The target was a DUF3793 family protein from Christensenella.

Target sequence: MGTHRDFEKILARHCAPTIAGKKPASLVSLKKNKVDAEKWLYWYTRGMRKRGVYFYGLCDCEDRKLVLIYHEKLLRKILRKPNVRAYLFGCGYKETSFHAMLERLAQRVRECGDFPHEIGLFLGYPLSDVLGFIRHGGKNYKLAGPWKVYAGEKKARRLFERYRALSDAFDALIKEGKTIMCY

Starting minibinder sequence: DDDDDDEEIAEALLKILENSKNDDKKLAAFAMLAMLGLDDKENGEFLIKLHAKFYKNSISKRVKDVMDELLKADESGRRELIKSMLGSIFKD

Predicted starting complex, target first:
Amino acid sequence: MGTHRDFEKILARHCAPTIAGKKPASLVSLKKNKVDAEKWLYWYTRGMRKRGVYFYGLCDCEDRKLVLIYHEKLLRKILRKPNVRAYLFGCGYKETSFHAMLERLAQRVRECGDFPHEIGLFLGYPLSDVLGFIRHGGKNYKLAGPWKVYAGEKKARRLFERYRALSDAFDALIKEGKTIMCY
Amino acid sequence: DDDDDDEEIAEALLKILENSKNDDKKLAAFAMLAMLGLDDKENGEFLIKLHAKFYKNSISKRVKDVMDELLKADESGRRELIKSMLGSIFKD
Repeated sequence: MGTHRDFEKILARHCAPTIAGKKPASLVSLKKNKVDAEKWLYWYTRGMRKRGVYFYGLCDCEDRKLVLIYHEKLLRKILRKPNVRAYLFGCGYKETSFHAMLERLAQRVRECGDFPHEIGLFLGYPLSDVLGFIRHGGKNYKLAGPWKVYAGEKKARRLFERYRALSDAFDALIKEGKTIMCY
Repeated sequence: DDDDDDEEIAEALLKILENSKNDDKKLAAFAMLAMLGLDDKENGEFLIKLHAKFYKNSISKRVKDVMDELLKADESGRRELIKSMLGSIFKD
């Protein structure tokens, strides 16, 4: 099993913007043979909670555990937007409870062979880009990074640069022998 | 401010979607909710049409009329139209 340092590298690579309070959620896939997910998720729970950051298990798949790491305040704000609510309602998210919406997302992930398109909203992708992806079948995007961008590419580019800078900052802490929780 | 107004409008529209027995009211409320705060009118129309398929309804005249009015307006105009239409829907 990997060490807590190996786990922190995974968090730095995939979750730094969420842990830093700049992104509503991040998604990690933890390989069961390489990561003692139960141990390290438990170990970091208290420190993350102080930041308003939480772990939610989406799927316990064959060889991997899929976990949503979310900043509750930011994610609640996204999920309250009227047009986001309209799209999610159409996807079967009838419940208005935040935790019921997370449970419904987990059900959707288990049902799909691929990730459901609406997961992008939880990860902070603009609705226009989620819908653009569906309309264009993933083609004709203006910019590609953490997601495929169909509108507002100048704003998206600045955001992608910010996310990279946060990941780099977390990596620098690890290289200094510090915990990412020092950030 | 506008964020507080949008939250109140959205909550009222969601209540209609959850509780109404009238499919036309539900589809009209969905169209209003989808267009509230959405800059890209083509994505809003796409979302409304996609949703209408799940209720075994084609886009009704009521929903089409709501869409046409919302598409004519800018963002602030859409908010005012939705407030006006919402008062009418509640009286039914």

All structures and binding outcomes here are computational predictions, not measurements, and would need to be confirmed by experiment.

The first mutant made the binder swaps E7->Q, A10->Y and L33->Y. In the starting parent, E7 formed a salt bridge with target R80, A10 lay against target P82, and L33 rested on target P82, R85 and A86. The calculation strongly disfavored the mutant and found no reliable binding mode. Two bulky tyrosines may have crowded the target helix, although the lost charge could also have mattered.

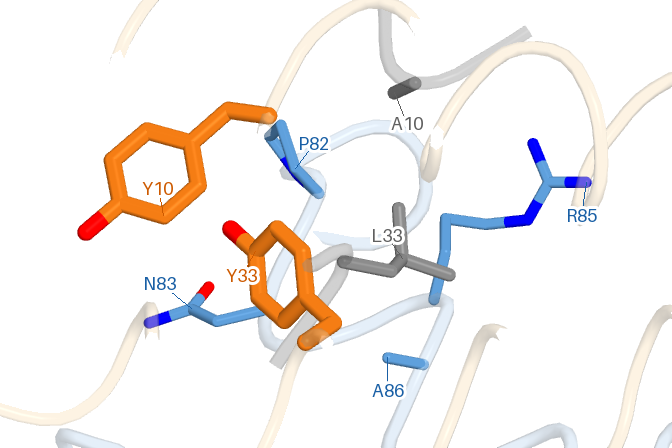
Binder swaps L33->Y and A10->Y, with old side chains in gray, new ones in orange, and target P82, N83, R85 and A86 in blue. Here and below, any dashes link polar atoms that lie close in one sampled model; some don't hold up in repeat predictions, and the text doesn't count them.

E42->Q and L47->F both altered binder helix 3, where E42 paired with target R135 and L47 packed against target Y87. Together they were predicted to be deleterious. The binder adopted a different pose, in which neither new residue kept a steady contact. Loss of the salt bridge or a poor fit of the ring could have unsettled the original arrangement.

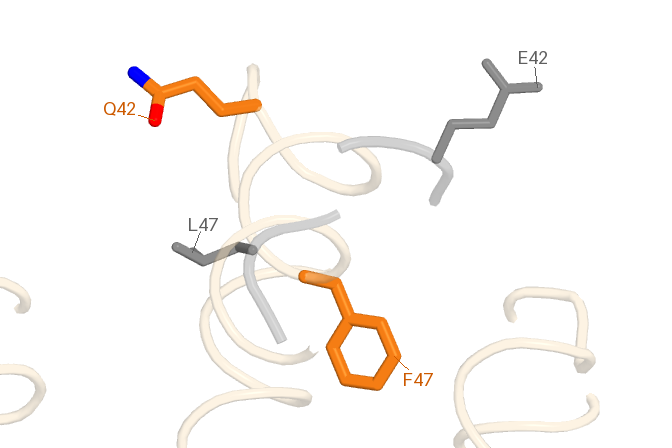
Binder swaps L47->F and E42->Q, with the parent superimposed on the mutant's pose.

The same binder residues, facing target R135 and Y87, next underwent E42->R and L47->V. The predicted effect was strongly deleterious, and the binder could not be placed with confidence. Arginine would be expected to repel target R135, while the shorter valine might have fallen short of target Y87.

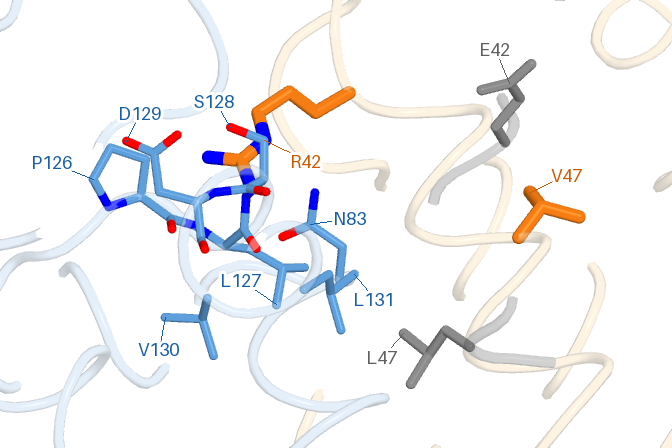
Binder swaps L47->V and E42->R on the parent's pose, near target N83, L127, S128 and L131.

Another mutant combined E18->L, L36->Y and E42->M. Binder E18 had grazed target K94 and T96, L36 had leaned on target P82, and E42 had supplied the salt bridge to target R135. This set was heavily disfavored by the calculation, with no dependable complex. Methionine could not replace the charge pairing, and tyrosine was perhaps too large beside the proline.

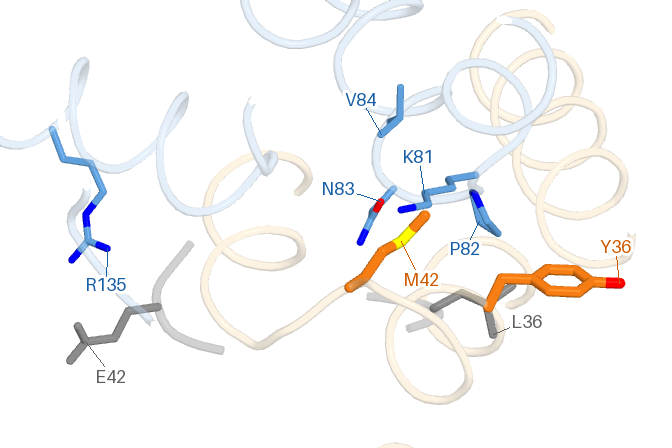
Binder swaps L36->Y and E42->M on the parent's pose, near target K81, P82, N83 and R135.

D6->I, E42->F and N43->Y followed. Binder D6 only brushed target P82, whereas E42 paired with target R135, and N43 hydrogen-bonded to that arginine while touching target L131. The calculation strongly disfavored the combination and left its pose uncertain. Adjacent aromatic rings were probably a poor substitute for the arginine's compact polar partners.

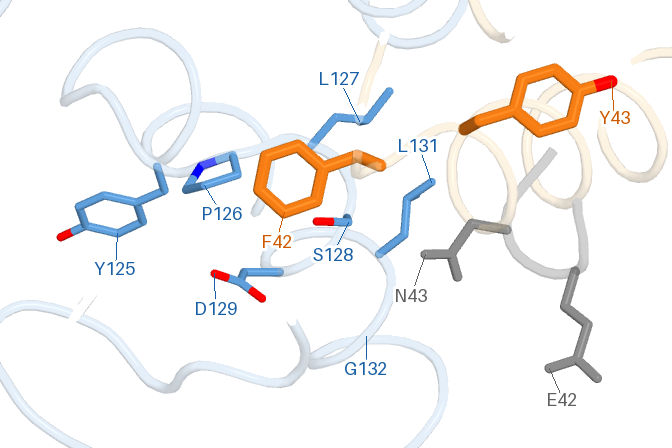
Binder swaps N43->Y and E42->F on the parent's pose, near target L127, S128, L131 and G132.

The next swaps were L17->M, N43->S and K72->E. Binder L17 sat against target F89, N43 contacted target L131 and R135, and K72, in helix 4, had no lasting target contact. This mutant was predicted to be beneficial and became the parent. Binder M17 retained the packing on target F89, S43 now met target S128, and E72 remained unengaged, while L14 lost its contact with target R85. The asparagine's hydrogen bond was thus dispensable in this setting. Flexible methionine or small serine may have fitted better, but neither was tested alone.

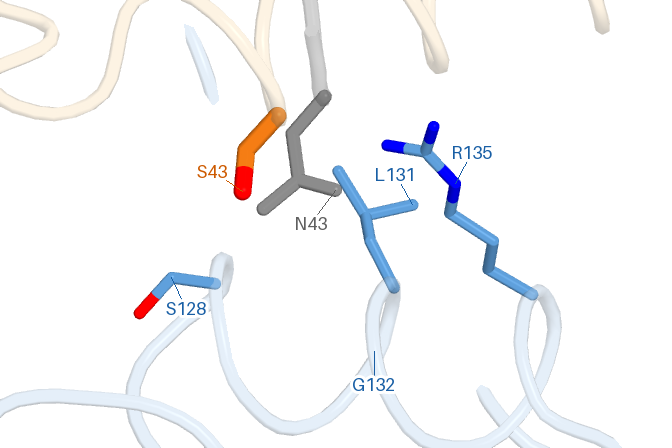
Binder swap N43->S beside target S128, L131, G132 and R135.

On this parent, E18->N changed a binder residue lightly touching target F89 and K94, and I48->V changed a helix 3 residue with no steady target partner. The calculation favored the pair, and both were carried forward. Binder N18 made the same glancing contacts, V48 made none that persisted, and S43 no longer packed against target S128. These contacts did not explain the gain.

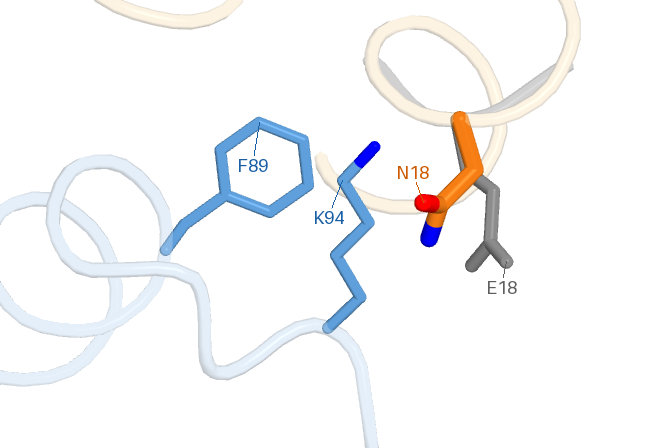
Binder swap E18->N beside target F89 and K94.

L27->T in binder helix 2 was combined with S76->K and E80->K in helix 5. None of the original residues consistently touched the target. The mutant was predicted to be deleterious. The replacements were equally unengaged, although binder L14 regained its contact with target R85. The cost may have been indirect, since threonine generally suits a helix less well than leucine.

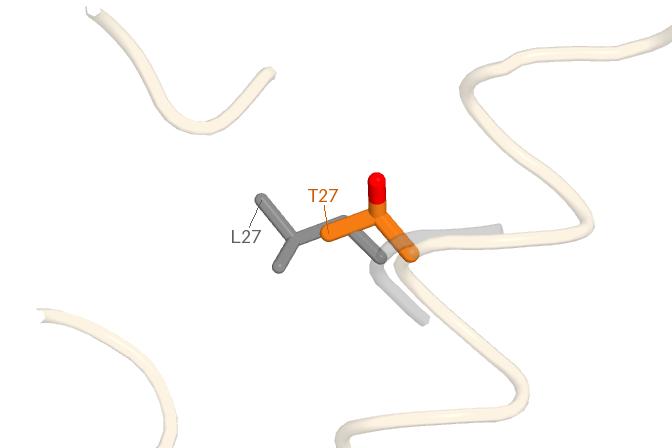
The L27->T swap in binder helix 2.

L27->T appeared again, alongside F30->Y and M35->L. Of these helix 2 residues, only F30 engaged the target, at its A86 and F89. The calculation disfavored this mutant. Binder Y30 stayed against target A86 and hydrogen-bonded to its backbone, but both Y30 and binder H51 were left without packing on target F89. Elsewhere, binder E7 gained a salt bridge to target R80, G37 a backbone hydrogen bond to target N83, and E42 packing against target R135. Those additions may not have repaid the loss of nonpolar contact, though L27->T was also a suspect.

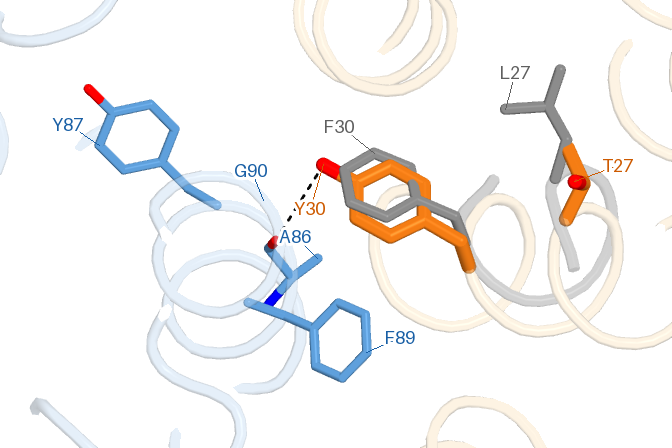
Binder swaps F30->Y and L27->T, with target A86, Y87, F89 and G90.

K41->I and K49->R replaced two lysines of binder helix 3, neither in steady contact with the target. The pair was predicted to be strongly deleterious. Neither new side chain formed a lasting contact, so the interface offered no explanation for so large an effect.

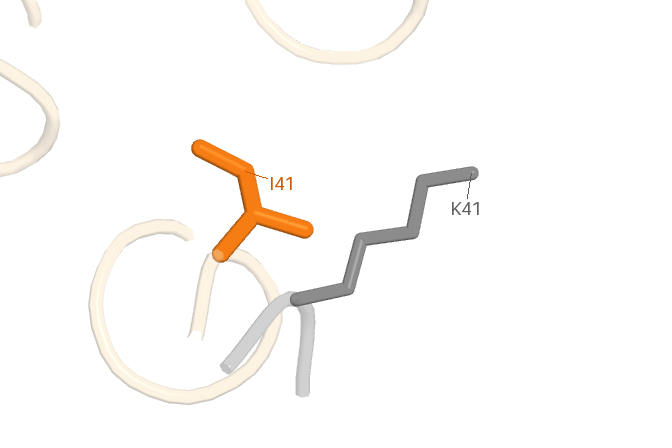
The K41->I swap in binder helix 3.

F30->Y was then paired with L33->F. Binder F30 covered target A86 and F89, and L33, a helical turn away, lay over target P82, R85 and A86. The calculation weighed heavily against this mutant and yielded no trustworthy pose. Because the earlier mutant containing F30->Y had still docked, excess bulk at binder position 33, alone or together with the tyrosine, was a plausible cause.

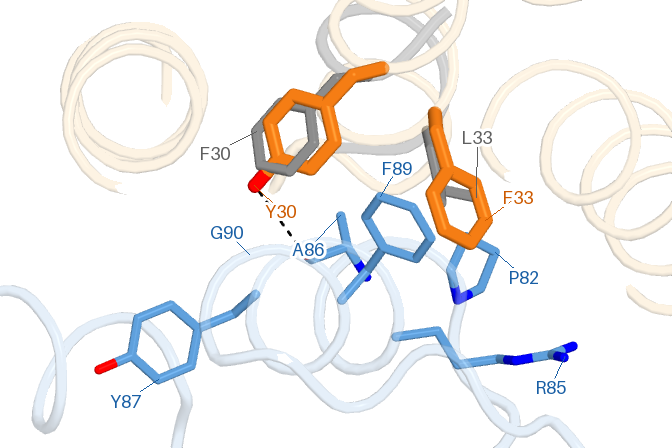
Binder swaps L33->F and F30->Y, with target P82, R85, A86 and F89.

Next came E7->A, L14->M and L47->P. In the parent, binder E7 just reached target R80, L14 contacted target F89, and L47 nestled against target Y87 and L131. A strongly deleterious effect was predicted, with no well-defined complex. Proline lacks the backbone amide hydrogen that a helix uses, so it probably distorted helix 3 as well as removing the leucine's packing.

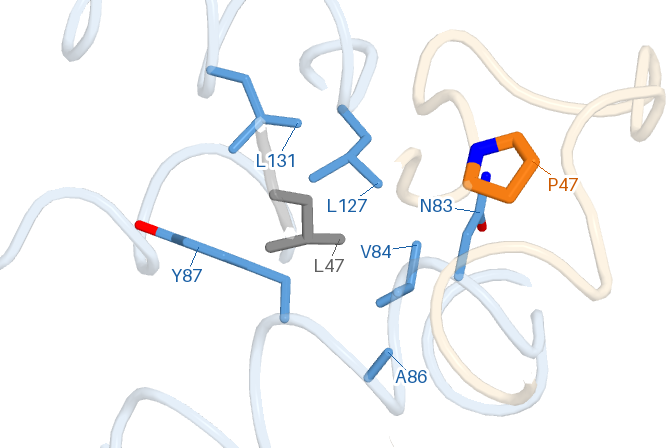
Binder swap L47->P on the parent's pose, near target A86, Y87, L127 and L131.

D6->I returned in the company of V66->I. Binder D6 skimmed target P82, and V66, in helix 4, had no steady target contact. The mutant was favored by the calculation and became the new parent. Neither isoleucine engaged the target more than its predecessor. However, binder D39 and the backbone of G37 gained hydrogen bonds to target N83, and binder S43 again met target S128. The swaps may have acted indirectly, by adjusting how the binder was seated.

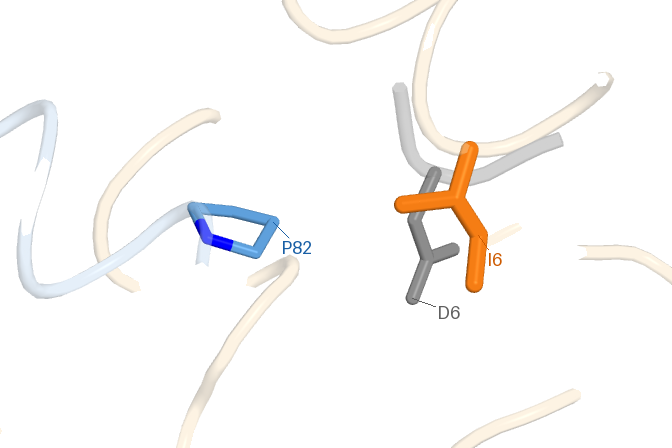
Binder swap D6->I beside target P82.

M17->F, L36->E and E42->L changed the binder residues that met target F89, P82 and R135, respectively. They were predicted to be highly deleterious, and no reliable pose emerged. Likely liabilities included a rigid ring replacing a flexible chain, a charge against the nonpolar proline, and removal of the salt bridge to the arginine.

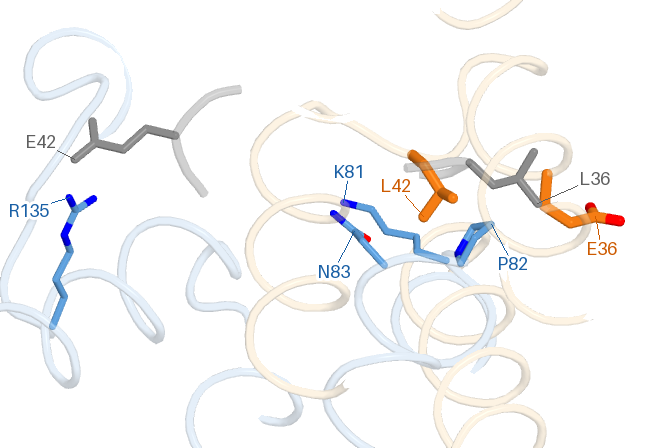
Binder swaps E42->L and L36->E on the parent's pose, near target K81, P82, N83 and R135.

In binder helix 1, E7->L replaced a glutamate now bridging target R80 and R85, and A10->D replaced an alanine in marginal contact with target R85. The calculation strongly disfavored the pair and could not settle on a binding mode. The new aspartate apparently could not stand in for the glutamate, perhaps because it was shorter, differently placed and less suited to a helix.

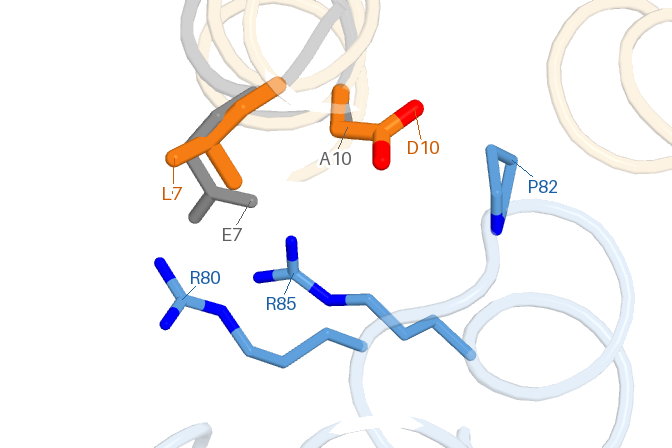
Binder swaps E7->L and A10->D, with target R80, P82 and R85.

M17->Y was tried with A34->P. Binder M17 packed against target F89, while A34 lay barely within reach of target N83 and A86. The predicted effect was strongly deleterious, and the complex was poorly defined. Proline may have disrupted helix 2, so the tyrosine's own effect could not be judged.

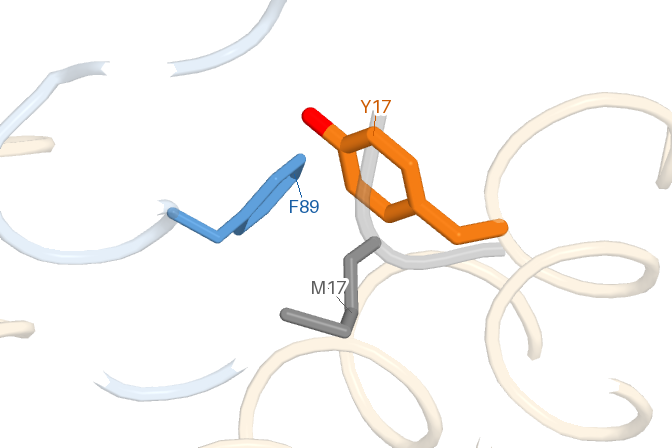
Binder swap M17->Y beside target F89.

A10->G, N18->K and F46->W were made together. Binder A10 grazed target R85, N18 rested on target F89, and F46 spanned target L131, I134 and R135. This mutant was heavily disfavored by the calculation and had no convincing pose. Glycine could have loosened helix 1, lysine could have repelled nearby target K94, and tryptophan could have overfilled the phenylalanine's site.

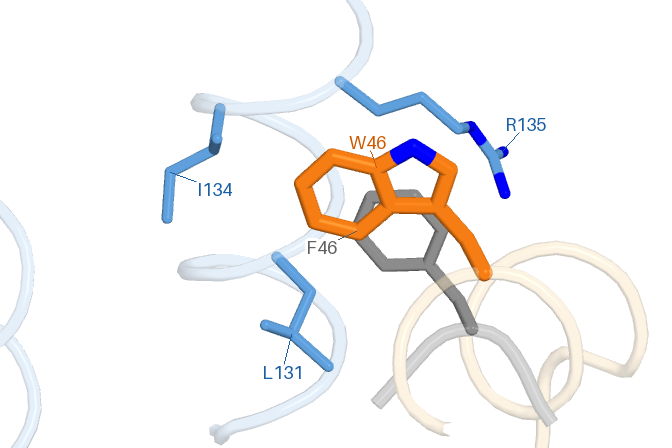
Binder swap F46->W beside target L131, I134 and R135.

The best design overall carried D6->I, L17->M, E18->N, N43->S, I48->V, V66->I and K72->E. The calculation strongly favored it over the starting binder and modelled its interface with confidence.

Final binder sequence: DDDDDIEEIAEALLKIMNNSKNDDKKLAAFAMLAMLGLDDKESGEFLVKLHAKFYKNSISKRVKDIMDELLEADESGRRELIKSMLGSIFKD

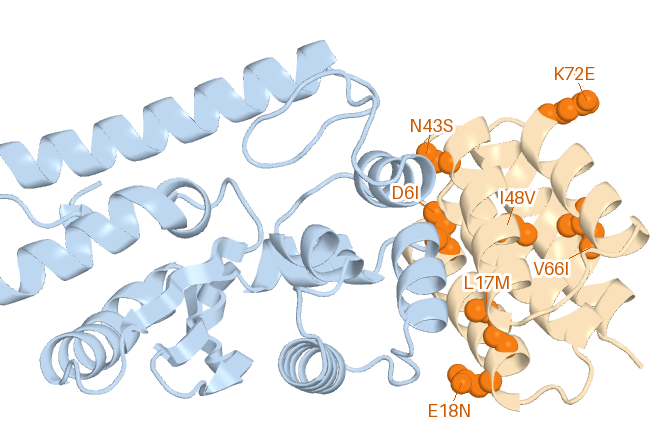
The whole final complex, with the target in pale blue, the binder in pale orange, and side chains that differ from the start as orange spheres.

For this target, the predictions favored closely fitted nonpolar side chains at two patches. At one, binder L33 and L36 covered target P82, F30 and L33 met target A86, and M17 and the polar N18 lay against target F89. At the other, binder F46, L47 and L50 packed against the surface formed by target Y87, L131 and I134, with a small serine at binder position 43 beside target S128.

The favored polar contacts placed glutamates opposite arginines: binder E7 with target R80 and R85, E11 with target R85, and E42 with target R135. Hydrogen bonds joined binder D39 and the G37 backbone to target N83, and binder Y55 to the backbone of target G90.

Because swaps always came in groups, lessons about single positions remained inferences. The calculation disfavored mutants that removed the acid at binder position 7 or 42, introduced larger aromatic side chains at the packed positions, replaced the small A10, or put proline in an interface helix. It favored mostly modest changes around the main contacts that left the nonpolar anchors and their flanking glutamates in place.